The target is a cyclic nucleotide-binding domain-containing protein from Kaistiaceae, possibly just one domain of it: MEAREVLGRTSLFADVLSDRQLDALAARCKVYDVAPGRVLMAEGDFGASMFIIVDGKVDVTVAGTRHPNREVAMLGRGDIFGEISLMTGARRAATVVALEPSRVVEITKVALEAVLAGSPELLDRFGALLARRRAELDEIADNEHVRRILGVRTDEIVGAMRRLFGRG

Its site spans strands, loops and helices, mixing hydrophobic patches with charged side chains. The starting design is a helical minibinder of 82 residues: MLRFESLEEAIRYYRRLRRRVRRMSPEEIERAMEELFRALRALKERHPEKYSSGGSGAAARLGYILDKLFIIAYAELEEALD

The predicted pose of the binder on its target:
Amino acid sequence: MEAREVLGRTSLFADVLSDRQLDALAARCKVYDVAPGRVLMAEGDFGASMFIIVDGKVDVTVAGTRHPNREVAMLGRGDIFGEISLMTGARRAATVVALEPSRVVEITKVALEAVLAGSPELLDRFGALLARRRAELDEIADNEHVRRILGVRTDEIVGAMRRLFGRG
Amino acid sequence: MLRFESLEEAIRYYRRLRRRVRRMSPEEIERAMEELFRALRALKERHPEKYSSGGSGAAARLGYILDKLFIIAYAELEEALD
């Protein structure tokens, strides 16, 4: 199935999940096309999904005082978004809208929960991976700005995941 | 014309920009922001396999940093305009 192939080449999942766990996650994921103009996530919302772009292009905007919805970044084939909100419960840091016909894999909180259930070690491995990526951002920019955009600090990520997905 | 050959070069440039932004006029900040984002997009477009946050290995790590750098840089520079 297309979802399994996409997940298998996505380090966030493939470096952490076994083949059986990837199969299980893929069976719970959705793969679908989105039309241009479709809002995939909105700044300030709570997110229950993350996305992997199979094909197409999406626009990332953040509200500003001088430029309403300035086009900040464009994400395309092989990029991810929404992962921090999904894994930590932080609000969406940006609005993401399809610029052209696109195809995505959607990973929901429910789907991820099903795979993570009963595995504190697996939760910690995901948390550690995200924490390492966050720590590199903290070295580039003001930690307070990074925290405001991403919603959690590096030292909070594992704990946030345990609260969101663990027995708690 | 601003051009980065690597993400490391882009990060060094951004750190320098961040330090001087308090001494810049709003017009200078707008131009710097436009130049920065154009250069970052071009870097990503020239090397799509090297910067793929949903990819594997180094490409996933570097792509993740590059994608988040856009948003974080926007937030820091936009705040300086306010």
């Amino acid at each position: 199935m297309e979802a399994r192939e996409v997940l298998g080449r996505t380090s966030l999942f493939a470096d952490v999940l076994s083949d059986r766990q990837l199969d299980a996650l893929a069976a719970r994921c959705k793969v679908y096309d989105v039309a241009p103009g479709r809002v995939l996530m909105a700044e300030g919302d709570f997110g229950a999904s993350m996305f992997i772009i199979v094909d197409g292009k999406v626009d990332v905007t953040v509200a500003g005082t001088r430029h309403p919805n300035r086009e900040v970044a464009m994400l395309g084939r092989g990029d991810i978004f929404g992962e921090i909100s999904l894994m930590t419960g932080a609000r969406r840091a940006a609005t993401v809208v399809a610029l052209e016909p696109s195809r995505v894999v959607e990973i929901t909180k429910v789907a991820l929960e099903a795979v993570l259930a009963g595995s504190p070690e697996l939760l910690d491995r995901f948390g550690a991976l995200l924490a390492r990526r966050r720590a590199e951002l903290d070295e580039i920019a003001d930690n307070e700005h990074v925290r405001r955009i991403l919603g959690v600090r590096t030292d909070e990520i594992v704990g946030a995941m345990r609260r969101l997905f663990g027995r708690g | 014309m601003l051009r980065f050959e690597s993400l490391e070069e882009a990060i060094r440039y951004y750190r320098r920009l961040r330090r001087r932004v308090r001494r810049m006029s709003p017009e200078e900040i707008e131009r710097a922001m436009e130049e920065l984002f154009r250069a970052l997009r071009a870097l990503k477009e020239r090397h799509p396999e090297k910067y793929s946050s949903g990819g594997s290995g180094a490409a996933a790590r570097l792509g993740y940093i590059l994608d988040k750098l856009f948003i974080i840089a926007y937030a820091e520079l936009e705040e300086a305009l306010d």

All structures and binding effects here are computed estimates, and none has been measured. Each round alters the running best, initially this starting design. Residues belong to the binder unless marked as the target's.

Q: What is the predicted effect of Asp82Phe on binding?

A: Negative. The terminal aspartate only grazes target Thr65, while phenylalanine rests against it. That added contact does not explain the decline.

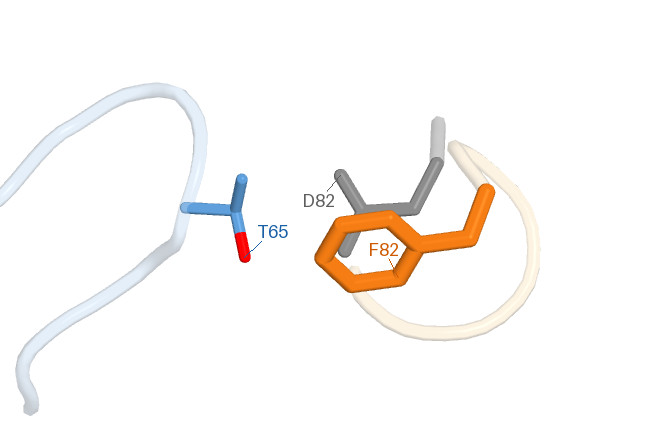
Asp82Phe beside target Thr65, with the old side chain gray, the new one orange and the target blue. Each close-up shows one of several predicted models, with close polar atoms joined by dashes; the text follows the consensus of the predictions, so the two can differ.

Q: Is Glu30Asn/Ser52Asp/Glu76Gln predicted to retain, exceed or fall short of the binding of the running best?

A: It falls far short. Position 30 loses a salt bridge to target Arg70 and a hydrogen bond to target His67. Positions 52 and 76 lose hydrogen bonds to the target backbone at Gly78 and Asp142, respectively. Any of these losses could matter.

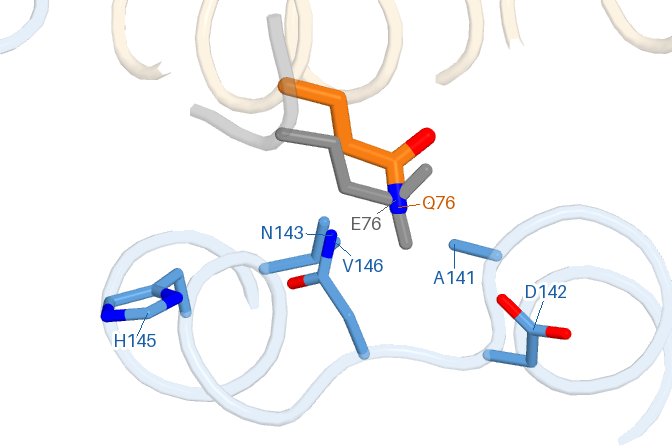
Glu76Gln near target Ala141, Asp142 and His145.

Q: Would Ile71Met likely compromise the binder's hold?

A: Unlikely; the predicted hold stays about the same. The side chain trades target Val60 for target Val62, Ala93 and Ala94, apparently an even hydrophobic exchange. Ile71 stays.

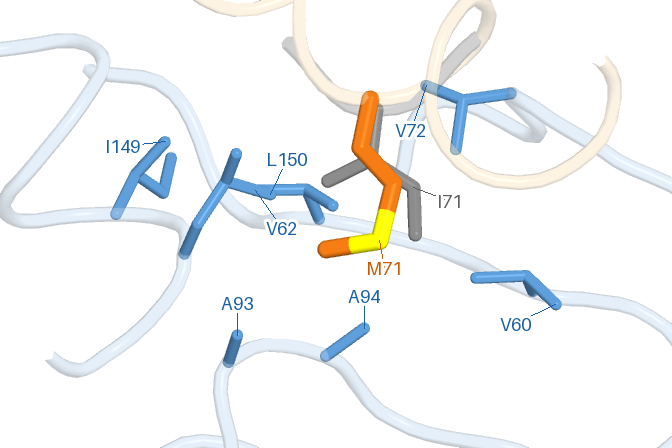
Ile71Met among target Val60, Val62, Ala93 and Ala94.

Q: What is the computed effect of Ser6Thr/Lys44Arg/Gly54Asp on binding?

A: Strongly negative, with no reliable bound arrangement. Beforehand, Lys44 pairs with target Asp79, and the Gly54 backbone bonds to target Thr10 and Gly78. Aspartate may crowd this loop, though its effect is not isolated.

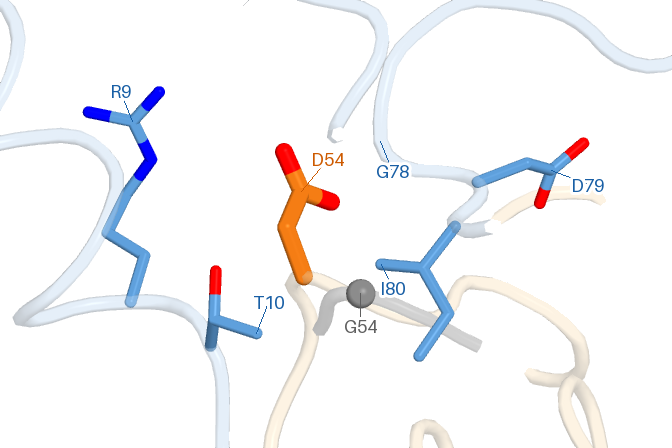
Gly54Asp near target Thr10, Gly78 and Asp79.

Q: Does Tyr14Phe/Phe70Ser/Ile71Val match, exceed or trail the running best in modelled binding?

A: It roughly matches it and is not kept. Ser70 gives up packing against target Val72 and Ala73, while Phe14 settles against target Ile140 and position 71 shifts from target Val60 to Ile149. Gains and losses may cancel.

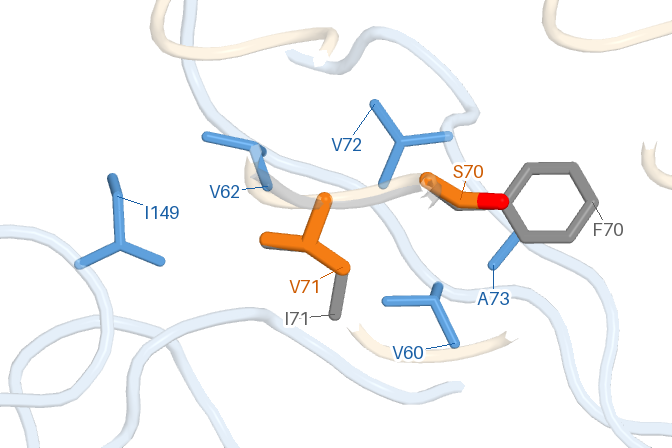
Phe70Ser/Ile71Val with target Val60, Val72, Ala73 and Ile149.

Q: Would Tyr64Glu be expected to loosen the hold?

A: Yes, the predicted hold weakens. Tyrosine hydrogen-bonds to target Glu83 and lies against it and target Arg133. Glutamate loses these contacts and brings two negative charges together, which probably repel.

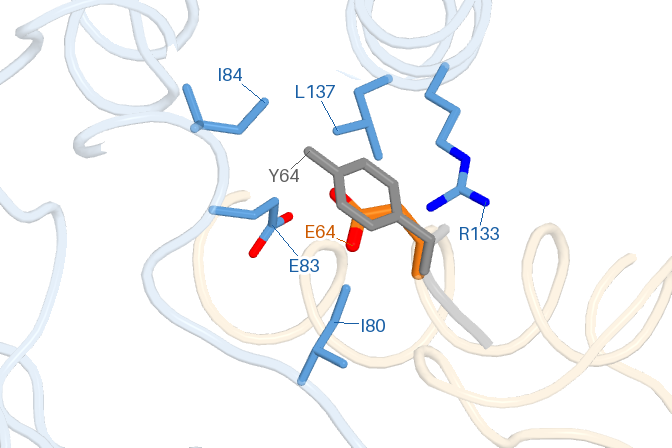
Tyr64Glu facing target Glu83 and Arg133.

Q: How does Tyr64Phe/Asp67Arg/Glu79Phe affect predicted binding?

A: Negatively. Arg67 gains a salt bridge to target Glu83, but Lys68 loses its own, and Phe64 lacks the hydroxyl that bonded there. Phe79 also forfeits the salt bridge to target Arg148. The new charge pair seems insufficient compensation.

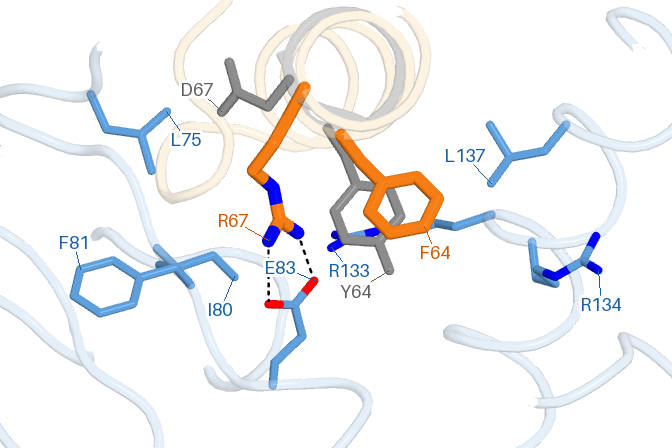
Tyr64Phe/Asp67Arg around target Leu75, Glu83 and Arg133.

Q: Does Arg18Met retain, exceed or fall short of the computed binding of the running best?

A: It falls short. Arginine hydrogen-bonds to the backbone of target Ile140 and touches target Ala141. The methionine side chain cannot donate that bond and finds no lasting partner.

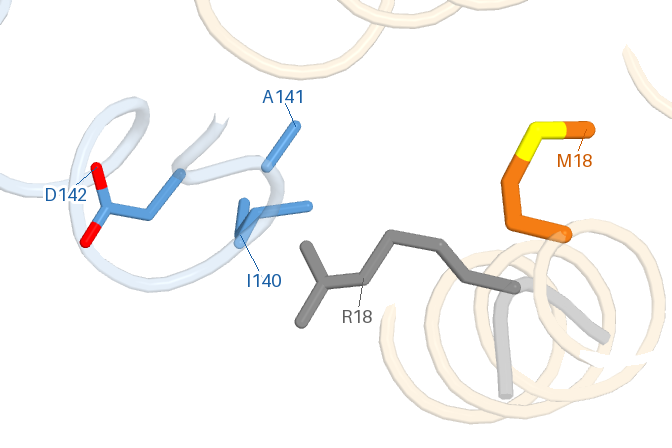
Arg18Met near target Ile140 and Ala141.

Q: Would Ser53Phe/Phe70Ile/Tyr74Asp likely compromise the hold?

A: Yes, severely, according to the prediction. Phe53 abandons hydrogen bonds to target Asp79 and Ile80 for a patch around target Val6 and Arg9, and neighboring loop bonds rearrange. Asp74 loses the tyrosine's contacts with target Val62 and Arg70. Both regions may contribute.

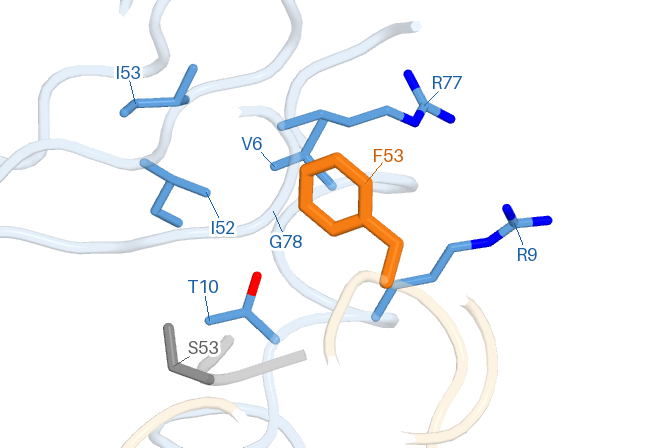
Ser53Phe near target Val6, Arg9 and Ile52, with the old binder laid onto the new pose.

Q: What is the predicted effect of Ile11Met/Ser52Thr/Tyr64Trp on binding?

A: Positive, and this becomes the running best. Trp64 keeps the hydrogen bond to target Glu83, while its larger ring also reaches target Ile84, Arg134 and Leu137. Met11 adds contact with target Glu139, and Thr52 rests on target Gly78 instead of bonding to it. Broader packing plausibly helps, but no single replacement can take the credit.

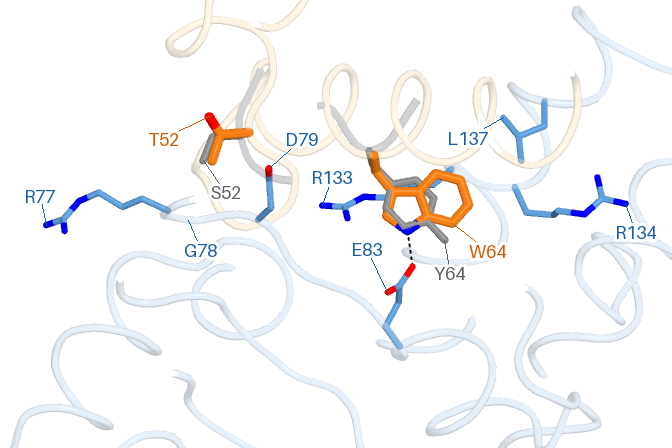
Ser52Thr/Tyr64Trp with target Gly78, Glu83, Arg134 and Leu137.

Q: Is Ser53Trp/Gly54Glu/Ile65Ala expected to bind as well as the running best, better or worse?

A: Far worse, and the binder cannot be placed with confidence. Ser53 and Gly54 supply backbone hydrogen bonds in the running best, and Ile65 covers target Glu136 and Leu137. A bulkier loop and a smaller helix side chain could each disrupt the fit.

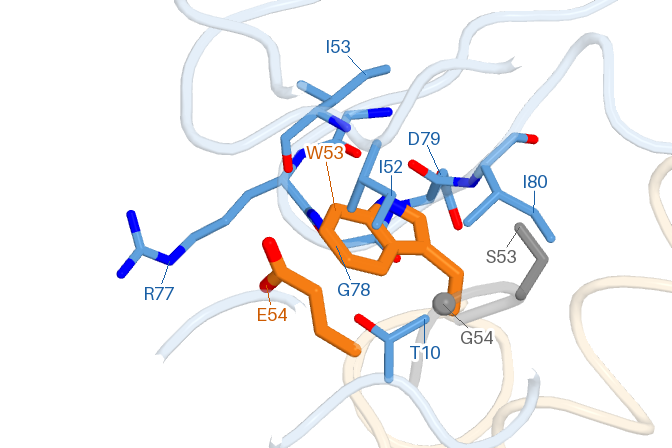
Ser53Trp/Gly54Glu laid onto the earlier pose, near target Thr10, Gly78 and Asp79.

Q: Would Ser53Ile/Ile71Val/Asp82Pro likely weaken the hold?

A: Yes, the modelled hold drops sharply. Ile53 keeps its backbone bond to target Asp79 but loses the bond to target Ile80, and the adjacent glycines lose bonds to target Thr10 and Ser11. Val71 only skims its hydrophobic neighbors, and Pro82 loses a hydrogen bond to target Thr65.

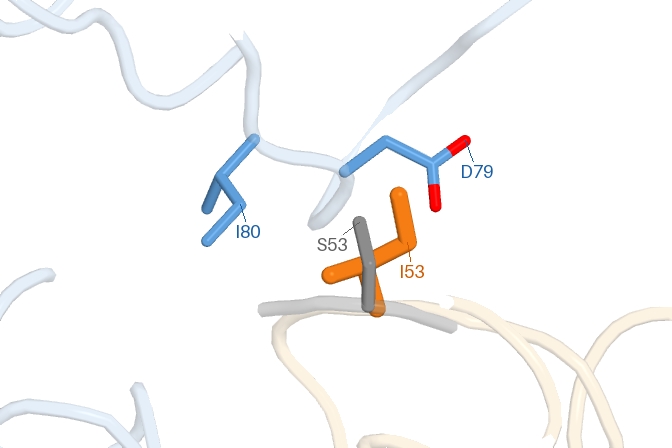
Ser53Ile beside target Asp79 and Ile80.

Q: What is the computed effect of Lys44His on binding?

A: Negative. The salt bridge to target Asp79 disappears, probably because histidine is shorter than lysine and mostly uncharged.

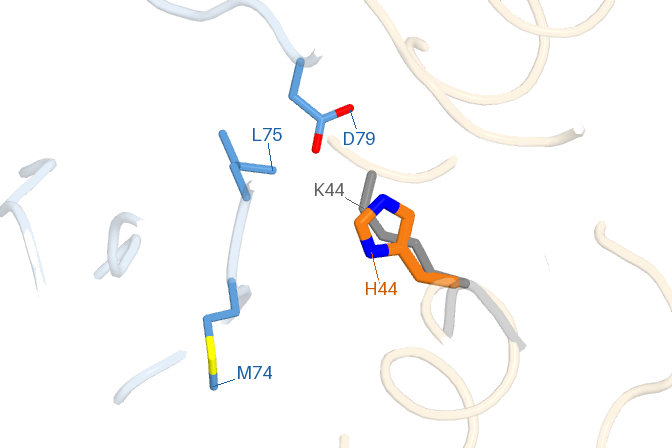
Lys44His near target Met74 and Asp79.

Q: Does Met11Tyr/Ser56Asn/Tyr74Ile match, exceed or trail the running best in predicted binding?

A: It trails. Ile74 still touches target Val62, Arg70 and Val72 but loses the hydrogen bond to the backbone of target His67. Tyr11 lets go of target Glu139, while position 56 remains peripheral.

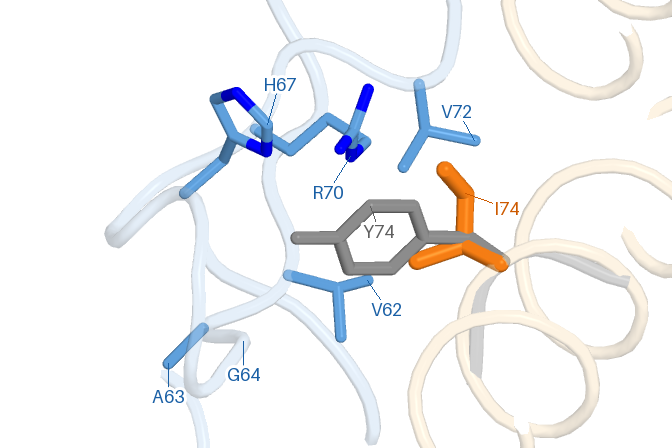
Tyr74Ile among target Val62, His67, Arg70 and Val72.

Q: Would Ala60Gly/Trp64Tyr/Asp67Phe likely compromise the hold?

A: Yes, it is predicted to loosen. Phe67 removes a negative charge near target Asp79 and reaches target Val60 and Ala73, which looks favorable. However, Tyr64 gives up target Ile84, Arg134 and Leu137, and glycine may destabilize the helix.

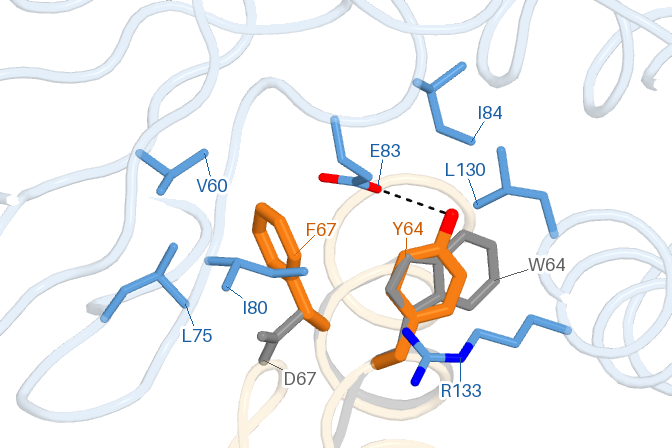
Trp64Tyr/Asp67Phe with target Val60, Leu75, Glu83 and Arg133.

Q: What is the modelled effect of Ser53Phe alone on binding?

A: Strongly negative. The ring again moves toward target Val6 and Arg9, the bonds to target Asp79 and Ile80 vanish, and Gly54 loses its bond to target Thr10. This replacement suffices for a large decline, apparently by displacing the loop.

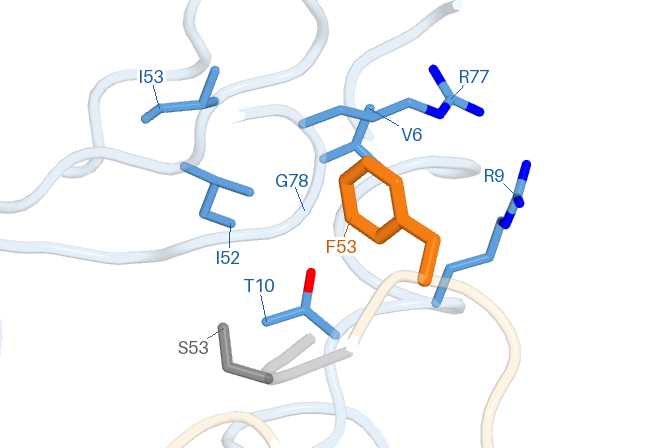
Ser53Phe near target Val6, Arg9 and Arg77, with the old binder laid onto the new pose.

Q: Is Leu69Asn/Ile72Met/Asp82Leu predicted to retain, exceed or fall short of the binding of the running best?

A: It falls far short. Polar Asn69 hardly reaches target Ile140, Met72 loses target Ile149 and Leu150, and Leu82 no longer hydrogen-bonds to target Thr65. Poorer hydrophobic packing is a plausible cause.

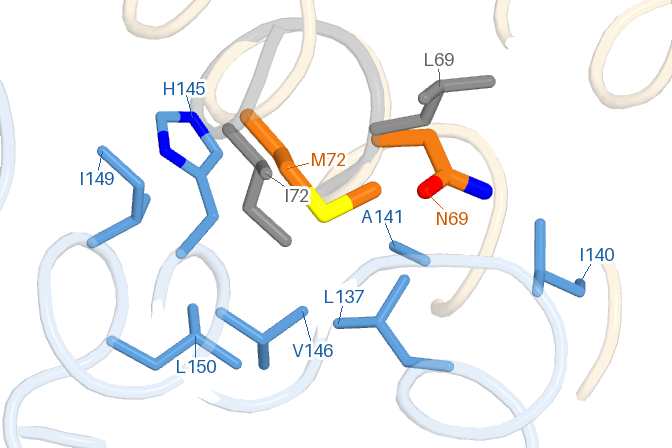
Leu69Asn/Ile72Met facing target Leu137, Ile140, Ile149 and Leu150.

Q: Would Leu69Met likely compromise the hold?

A: Unlikely; the predicted hold tightens, making this the running best. Both side chains rest on target Ile140, so the contacts do not explain the gain. Flexible methionine may simply fit more comfortably.

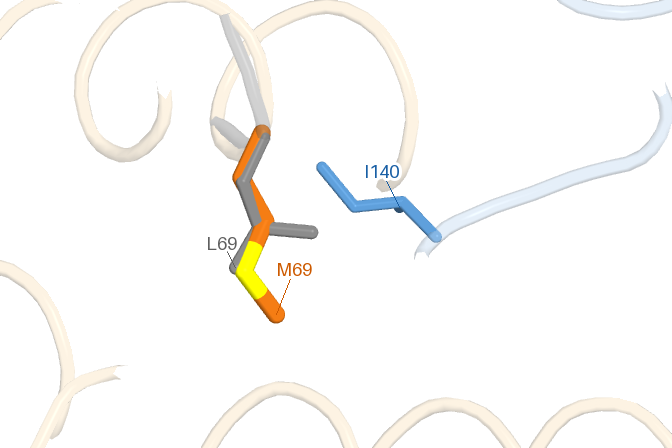
Leu69Met against target Ile140.

The overall best carries Ile11Met/Ser52Thr/Tyr64Trp/Leu69Met and is predicted to bind better than the start: MLRFESLEEAMRYYRRLRRRVRRMSPEEIERAMEELFRALRALKERHPEKYTSGGSGAAARLGWILDKMFIIAYAELEEALD

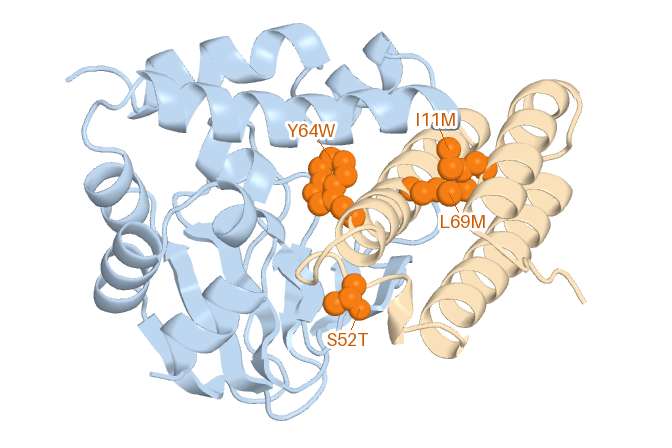
The final complex, with the target pale blue, the binder pale orange and the replaced side chains as orange spheres.

Q: What does this target want from a binder?

A: The predictions favor a large aromatic at position 64 that can donate a hydrogen bond to target Glu83, with hydrophobic side chains at 11, 65, 69 and 72 covering the target surface around Leu137 and Ile140. They also favor a loop of small residues, Ser53, Gly54 and Gly55, bonded to the target's backbone. Lys44 and Lys68 pair with target Asp79 and Glu83, while Arg18 and Tyr74 supply hydrogen bonds. Positions 70 and 71 appear more tolerant.

The predictions argue against bulk at 53 and probably 54, a negative charge at 64, and giving up established hydrogen bonds or salt bridges at 18 and 44.